Biochemist: The target is a plasmid stabilization protein from Alphaproteobacteria: MIVAFSPRSARDLEALADYIARDNPQRALSFIAELRDACMGLAEFPDRFPLSRVGREGTRQRIFGQYAIIYRVEGQTVRILQVIHAARLA

The starting nanobody, numbered sequentially along its chain, is: QVQLVESGGGLVQAGGSLRLSCAASGRTISYIIAGWFRQAPGKEREFVAAILNRSGRTYYADSVKGRFTISRDNAKNTVYLQMNSLKPEDTAVYYCAAVAFYYDSSGDEKLDAYWGQGTQVTVSS

Computed backbone of the complex, before any changes:
Amino acid sequence: MIVAFSPRSARDLEALADYIARDNPQRALSFIAELRDACMGLAEFPDRFPLSRVGREGTRQRIFGQYAIIYRVEGQTVRILQVIHAARLA
Amino acid sequence: QVQLVESGGGLVQAGGSLRLSCAASGRTISYIIAGWFRQAPGKEREFVAAILNRSGRTYYADSVKGRFTISRDNAKNTVYLQMNSLKPEDTAVYYCAAVAFYYDSSGDEKLDAYWGQGTQVTVSS
């Protein structure tokens, strides 16, 4: 399976990088790389994480640190739809 | 395969200037954030400057504010570090780093992190 990023998720990642960089620019680079690895890991057993209440029916969520990766499996593609603060799932 | 390549390093007298360049080789990339780091002998790697591609917002370590300027040329997919008023304490290997999207031949957007090999800057008294 392959992992692809939606335009919304790309904007989310840039906003997240900007937010972190205001306090710790080095951490912004490292955290986005770690988050990318977590996203790419969804190519293996993508159904192992729970269904999400965020987004359309059939979306799933993976918690990574303080953030949630919102994604959906579409054929042979895992599509990253959003990256949001995990508190917004409550 | 994408690789970041630094250039522009060298030996310079204190008070002088150098401009470092960081270019991607291989596929076209679209970075989210790019930056410069440096490592002096016997010291840990430290942050120097960063730029957000979309907003153009820049960040600097306190030790270089007012002397160094990070900038970009998106048409050339290149990031620069203009270093003015150089001091011996600026002597280090300078590394470029970025987190960036690239597009494969299928049109899928991929995200990865890249580091360059480093370029030596030596500032003599």

Structural biologist: Every structure and binding outcome here is a computed prediction, unconfirmed by experiment.

Biochemist: The first variant is Y59L + F101I. The binder's Y59, in CDR2, lies against target A21, R22 and P25, and F101, in CDR3, meets target F5 and A10. What happens?

Structural biologist: Predicted binding is weaker, so the starting design remains the parent. L59 keeps only A21 and I101 only A10, suggesting that these smaller side chains cannot span what the rings cover.

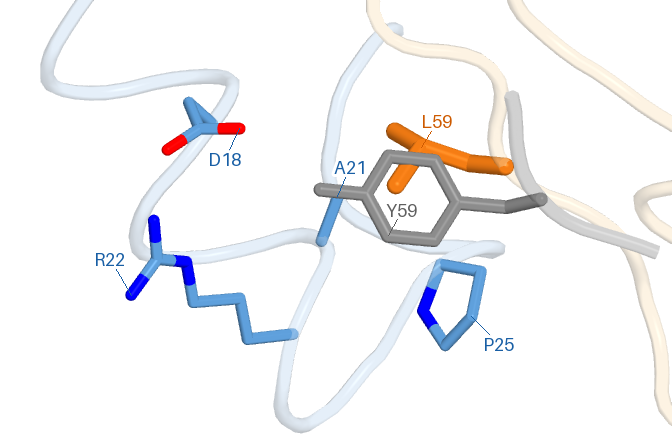
Y59L beside target D18, A21, R22 and P25, with the old side chain gray, the new one orange and target residues blue. Only one of the repeated predictions is pictured each time, with dashes for its possible hydrogen bonds; the discussion ignores those that don't recur across predictions.

Biochemist: What about R54H + D112N? R54 in CDR2 touches target E14, and D112 in CDR3 forms a salt bridge with target R36.

Structural biologist: Predicted binding is essentially unchanged, and the parent stays. N112 hydrogen-bonds to R36, while binder H54 and S55 gain backbone hydrogen bonds to E14, perhaps offsetting the lost charge pair.

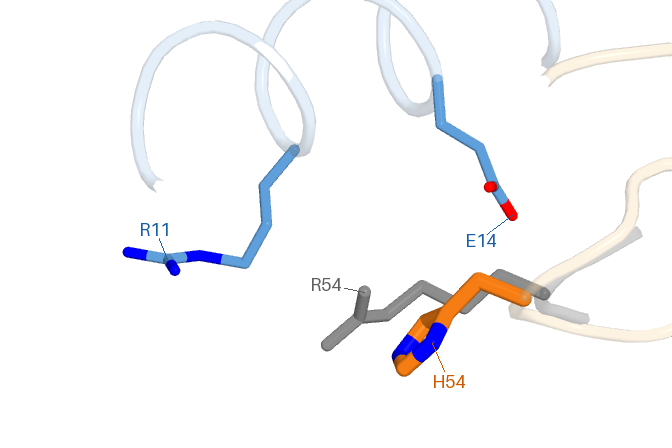
R54H with target R11 and E14.

Biochemist: In I33Q + Y59N, CDR1's I33 starts against target L29, and Y59 against target A21, R22 and P25.

Structural biologist: That brings a large predicted loss. The binder cannot be placed reliably, so there are no new contacts to read. Polar amides may be poor substitutes on these largely nonpolar surfaces.

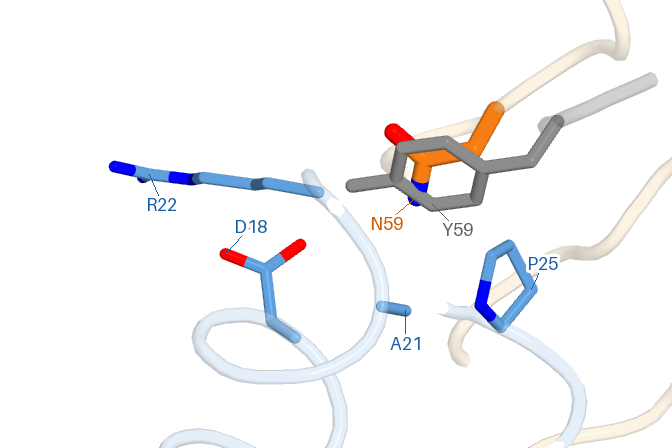
Y59N with target D18, A21, R22 and P25.

Biochemist: And V99M + D112W, both in CDR3? V99 touches target L29 and I32, while D112 pairs with target R36.

Structural biologist: Predicted binding weakens. M99 leaves L29 and reaches target A33 and R36, while W112 only grazes R36. The added bulk probably fails to repay the missing salt bridge.

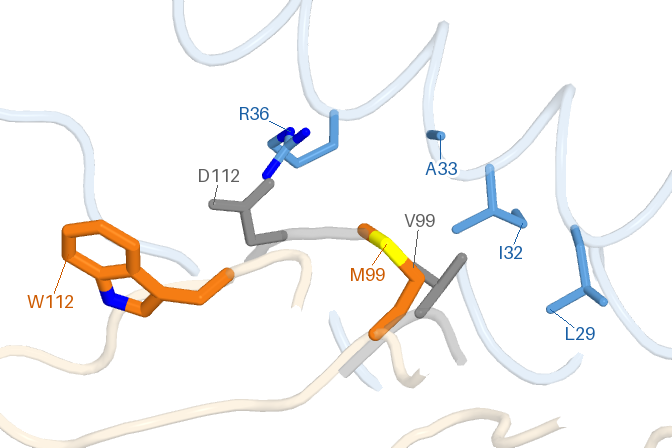
V99M + D112W with target L29, I32, A33 and R36.

Biochemist: V99A + A113V changes that same valine beside target L29 and I32, plus a CDR3 alanine that just brushes target A33.

Structural biologist: This is a predicted gain and becomes the parent. A99 retains target I32, and V113 settles against A33. Binder F101 also reaches target L13, and binder K110 hydrogen-bonds to the backbone of target V3. Redistributing bulk may seat the loop better, though neither change can be credited alone.

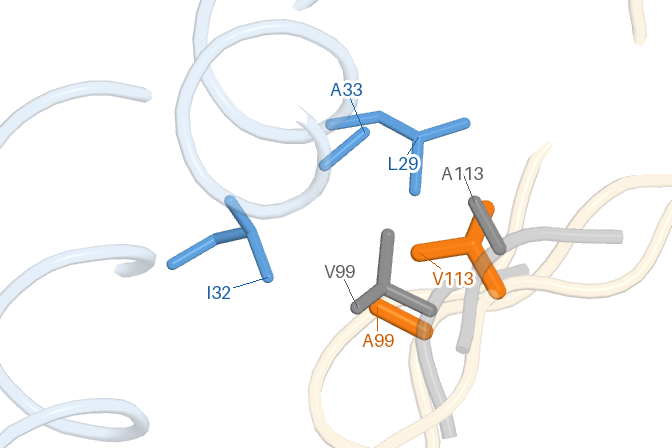
V99A + A113V with target L29, I32 and A33.

Biochemist: How does F101Y + D112Y fare? F101 now contacts target F5, A10 and L13, and D112 still pairs with target R36.

Structural biologist: It gives a predicted loss. Y101 retains only A10, and Y112 rests against R36 without a salt bridge. The hydroxyl may suit the nonpolar patch poorly, the lost charge may matter, or both.

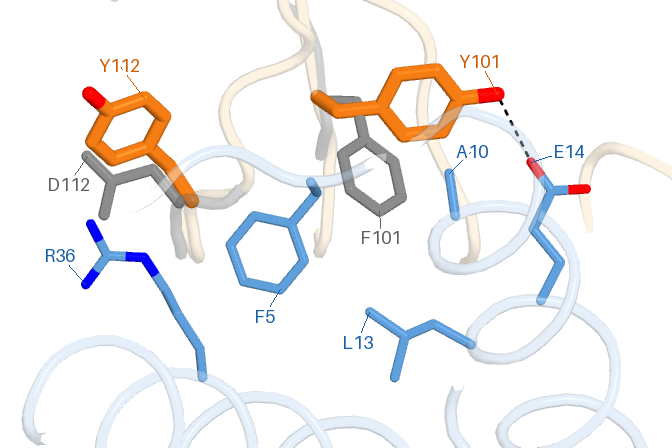
F101Y + D112Y with target F5, A10, L13, E14 and R36.

Biochemist: Take Y59M + V113W, where Y59 covers target A21, R22 and P25, and V113 meets target A33.

Structural biologist: Predicted binding is much weaker. M59 holds only P25. W113 adds target L29, but binder A99 loses target I32 and framework F47 shifts from target P25 to L29. The tryptophan may displace its neighbours while methionine covers too little.

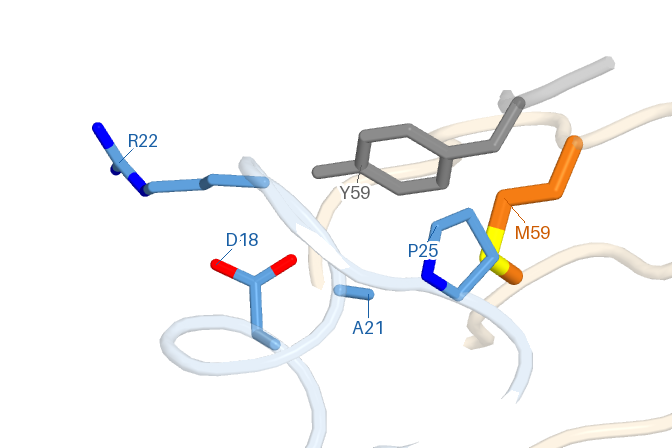
Y59M with target D18, A21, R22 and P25.

Biochemist: What of I32Y + R57Y? The binder's own I32, in CDR1, touches target L13 and E14. R57, in CDR2, bridges to target D18 but sits near the likewise positive target R22.

Structural biologist: The predicted loss is large, and no dependable bound arrangement emerges. Crowding by Y32 or removal of the salt bridge could be responsible, but there are no contacts to settle it.

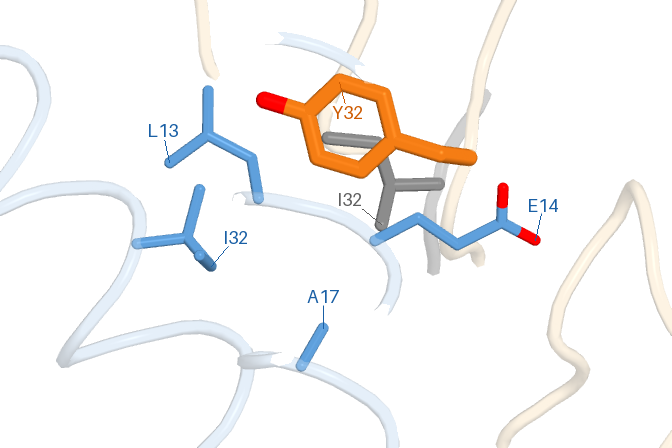
Binder I32Y with target L13, E14, A17 and I32.

Biochemist: E109L + K110E falls in CDR3. E109 shares a backbone-to-backbone hydrogen bond with target F5, and K110 bonds to the backbone of target V3.

Structural biologist: Predicted binding is much stronger, making this the parent. L109 keeps the backbone bond and adds packing against F5, although E110 only skims V3 and F5. Elsewhere, binder L52 reaches target A21 and binder S55 hydrogen-bonds to target D18. Nonpolar cover for the target's strand plausibly helps, but the two changes are not separated.

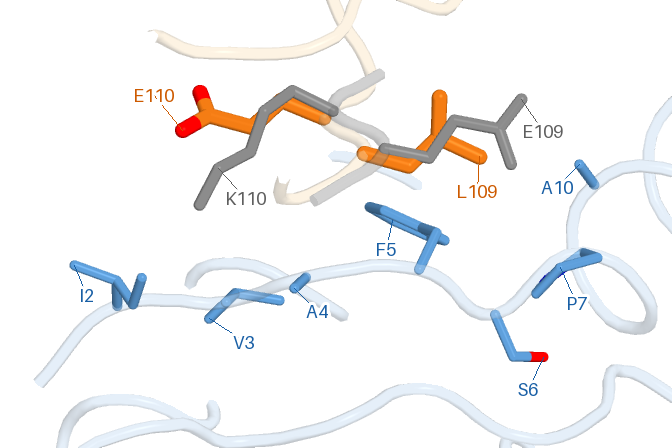
E109L + K110E with target V3, A4, F5 and neighbouring residues.

Biochemist: And Y31L + Y103R? Neither tyrosine, in CDR1 and CDR3 respectively, touches the target consistently.

Structural biologist: A predicted gain results, and both changes carry forward. L31 hardly reaches target E14 and R103 finds no steady partner, so the contacts do not explain it.

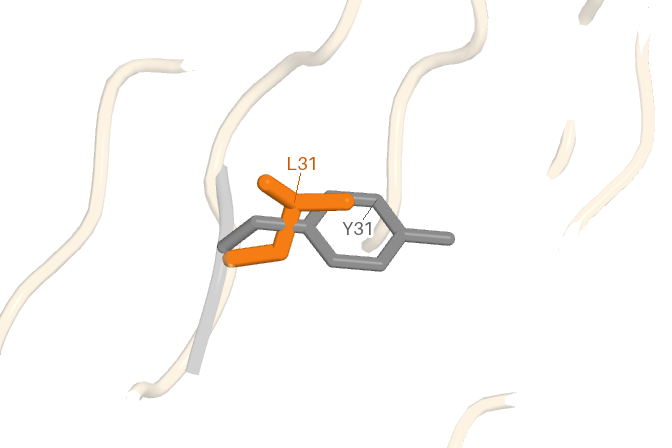
Y31L, with no target residue near enough to be drawn.

Biochemist: Consider I33M + L52R. I33 now lies against target A28 and L29, and CDR2's L52 against target A17, D18 and A21.

Structural biologist: Binding is predicted to be weaker. M33 adds target P25, and R52 forms salt bridges with target E14 and D18, but binder R54 and S55 lose their contacts with those acids. The new charge pairs may not make up for displacing neighbours and giving up leucine's fit over the alanines.

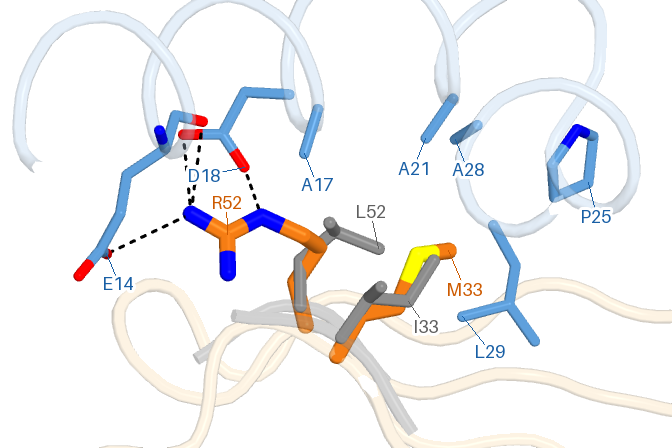
I33M + L52R with target E14, A17, D18, A21, P25, A28 and L29.

Biochemist: What does Y59R + A99S do? Y59 spans target A21, R22 and P25, and A99 touches target I32.

Structural biologist: It produces a large predicted loss. R59 hydrogen-bonds to the backbone of A21 and R22 and still meets P25, while S99 keeps target I32. Contacts largely survive, so the cost may be chemical: a positive charge beside R22, or a hydroxyl against a nonpolar side chain.

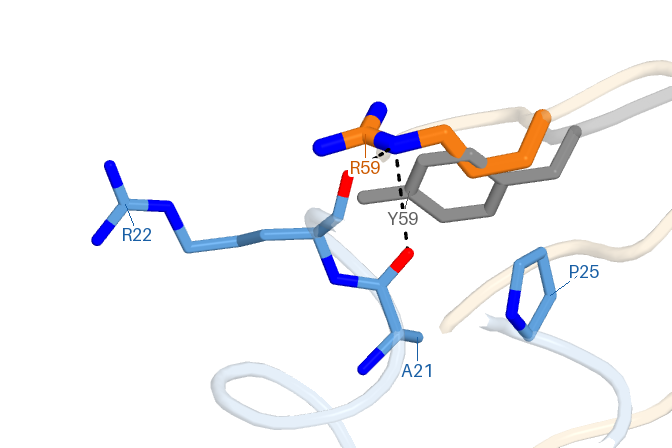
Y59R with target A21, R22 and P25.

Biochemist: In D108M + L109M, CDR3's D108 starts against target A4 with a salt bridge to target R79, and L109 lies along target F5.

Structural biologist: Predicted binding comes out weaker. M109 preserves the F5 contacts and adds target A10, while M108 keeps only A4. Losing the bridge to R79 seems the likelier cause.

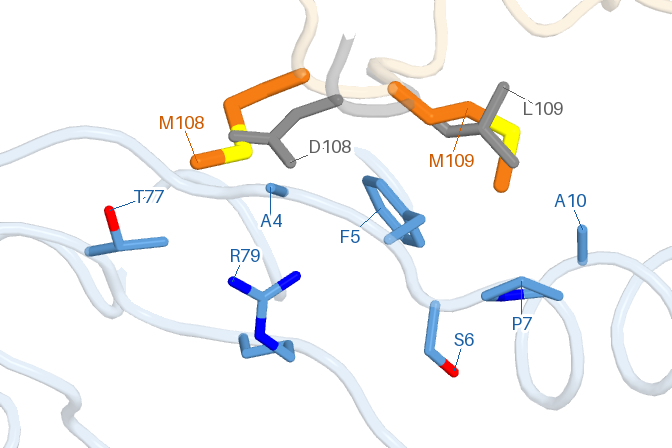
D108M + L109M with target A4, F5, A10, R79 and neighbouring residues.

Biochemist: How about S55R + F101Q? S55 hydrogen-bonds to target D18, and F101 sits among target F5, A10 and L13.

Structural biologist: Predicted binding is far weaker. R55 gains a salt bridge to D18, but Q101 makes only glancing contact, and binder L109 loses its packing against F5. The ring probably supports a nonpolar cluster that glutamine cannot sustain.

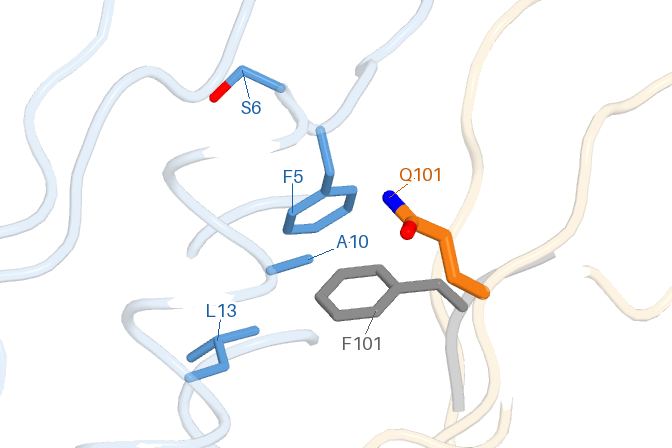
F101Q with target F5, S6, A10 and L13.

Biochemist: Y59M + A99G replaces the ring over target A21, R22 and P25, and the methyl against target I32.

Structural biologist: That is a predicted loss. M59 touches A21 and P25 but misses R22, and G99 scarcely meets target L29 and I32. Both positions seem underfilled. The earlier Y59M variant falls further, hinting that V113W adds its own cost, though the parents differ.

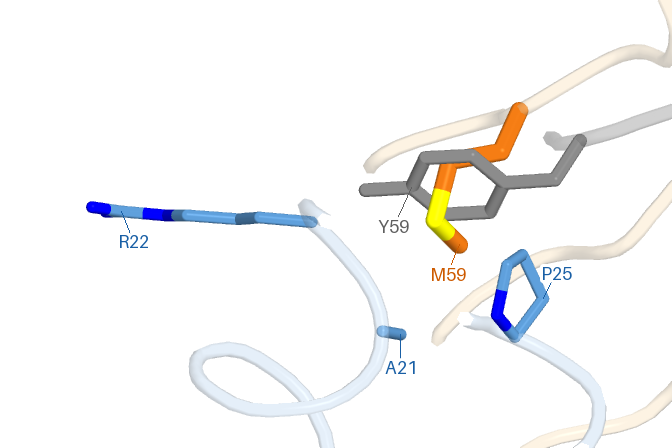
Y59M with target A21, R22 and P25.

Biochemist: And L111V + D112E? In CDR3, L111 contacts target F5, I32 and R36, with a backbone hydrogen bond to R36, and D112 pairs with that arginine.

Structural biologist: The prediction is weaker binding. The hydrogen bond and salt bridge both persist, but V111 misses target I32 and binder F101 loses target F5. Side-chain length apparently matters even when the chemistry is conserved.

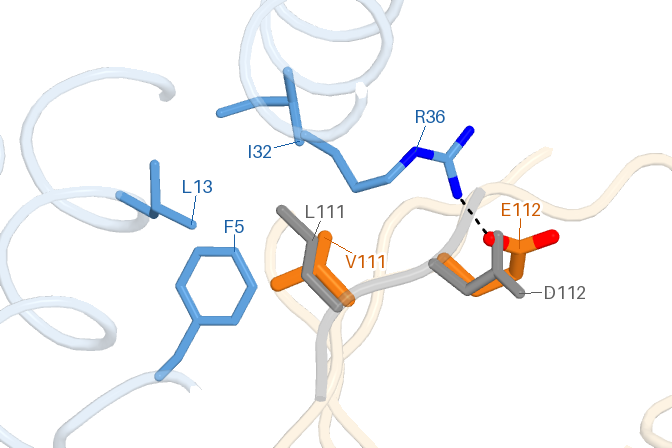
L111V + D112E with target F5, L13, I32 and R36.

Biochemist: What about S30T + L31R in CDR1? S30 has no lasting target contact, and L31 only brushes target E14.

Structural biologist: Predicted binding stays about level, so the parent is kept. T30 still lacks a partner and R31 only grazes E14, though binder N53 gains a hydrogen bond to it. Both changes probably lie too far out to matter much.

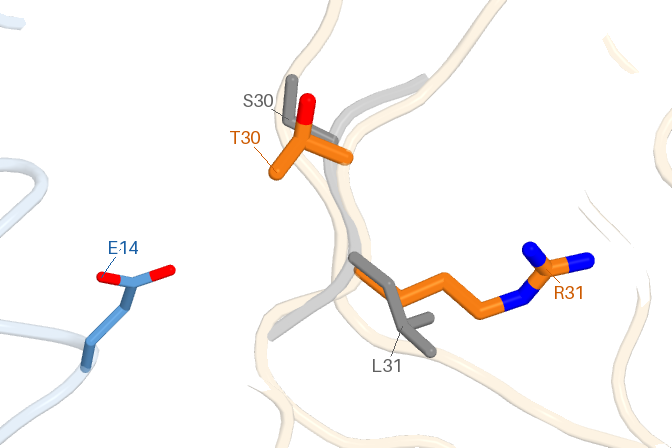
S30T + L31R with target E14.

Biochemist: Which design is best overall?

Structural biologist: The one carrying Y31L + V99A + Y103R + E109L + K110E + A113V, with a confidently modelled interface and much stronger predicted binding than the start. Its sequence is: QVQLVESGGGLVQAGGSLRLSCAASGRTISLIIAGWFRQAPGKEREFVAAILNRSGRTYYADSVKGRFTISRDNAKNTVYLQMNSLKPEDTAVYYCAAAAFYRDSSGDLELDVYWGQGTQVTVSS

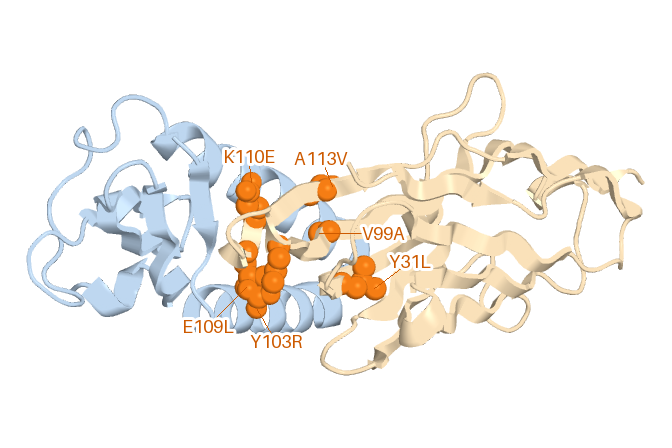
The final complex, with the target pale blue, the binder pale orange and side chains that differ from the start as orange spheres.

Biochemist: So what does this target want from a binder?

Structural biologist: The predictions favor closely fitted nonpolar side chains with a few well-placed charges, although paired changes make each position's preference an inference. Along the target's helices, that means the binder's Y59 ring over target A21, R22 and P25, binder L52 over target A17 and A21, and binder I32 beside target E14. Binder I33 and framework F37 and F47 cover the target's stretch from P25 to L29.

In CDR3, they favor F101, L109 and L111 clustered around target F5, with backbone hydrogen bonds to target F5 and R36. A small A99 suits target I32 when paired with a modest V113 against target A33. Aspartates at binder positions 108 and 112 answer target R79 and R36.

They disfavor variants that replace the rings at binder positions 59 and 101, put bulky aromatics at 32, 112 or 113, shorten L111, or bring polar groups into the nonpolar patches. Extra salt bridges to target E14 or D18 bring no predicted gain when that packing is lost.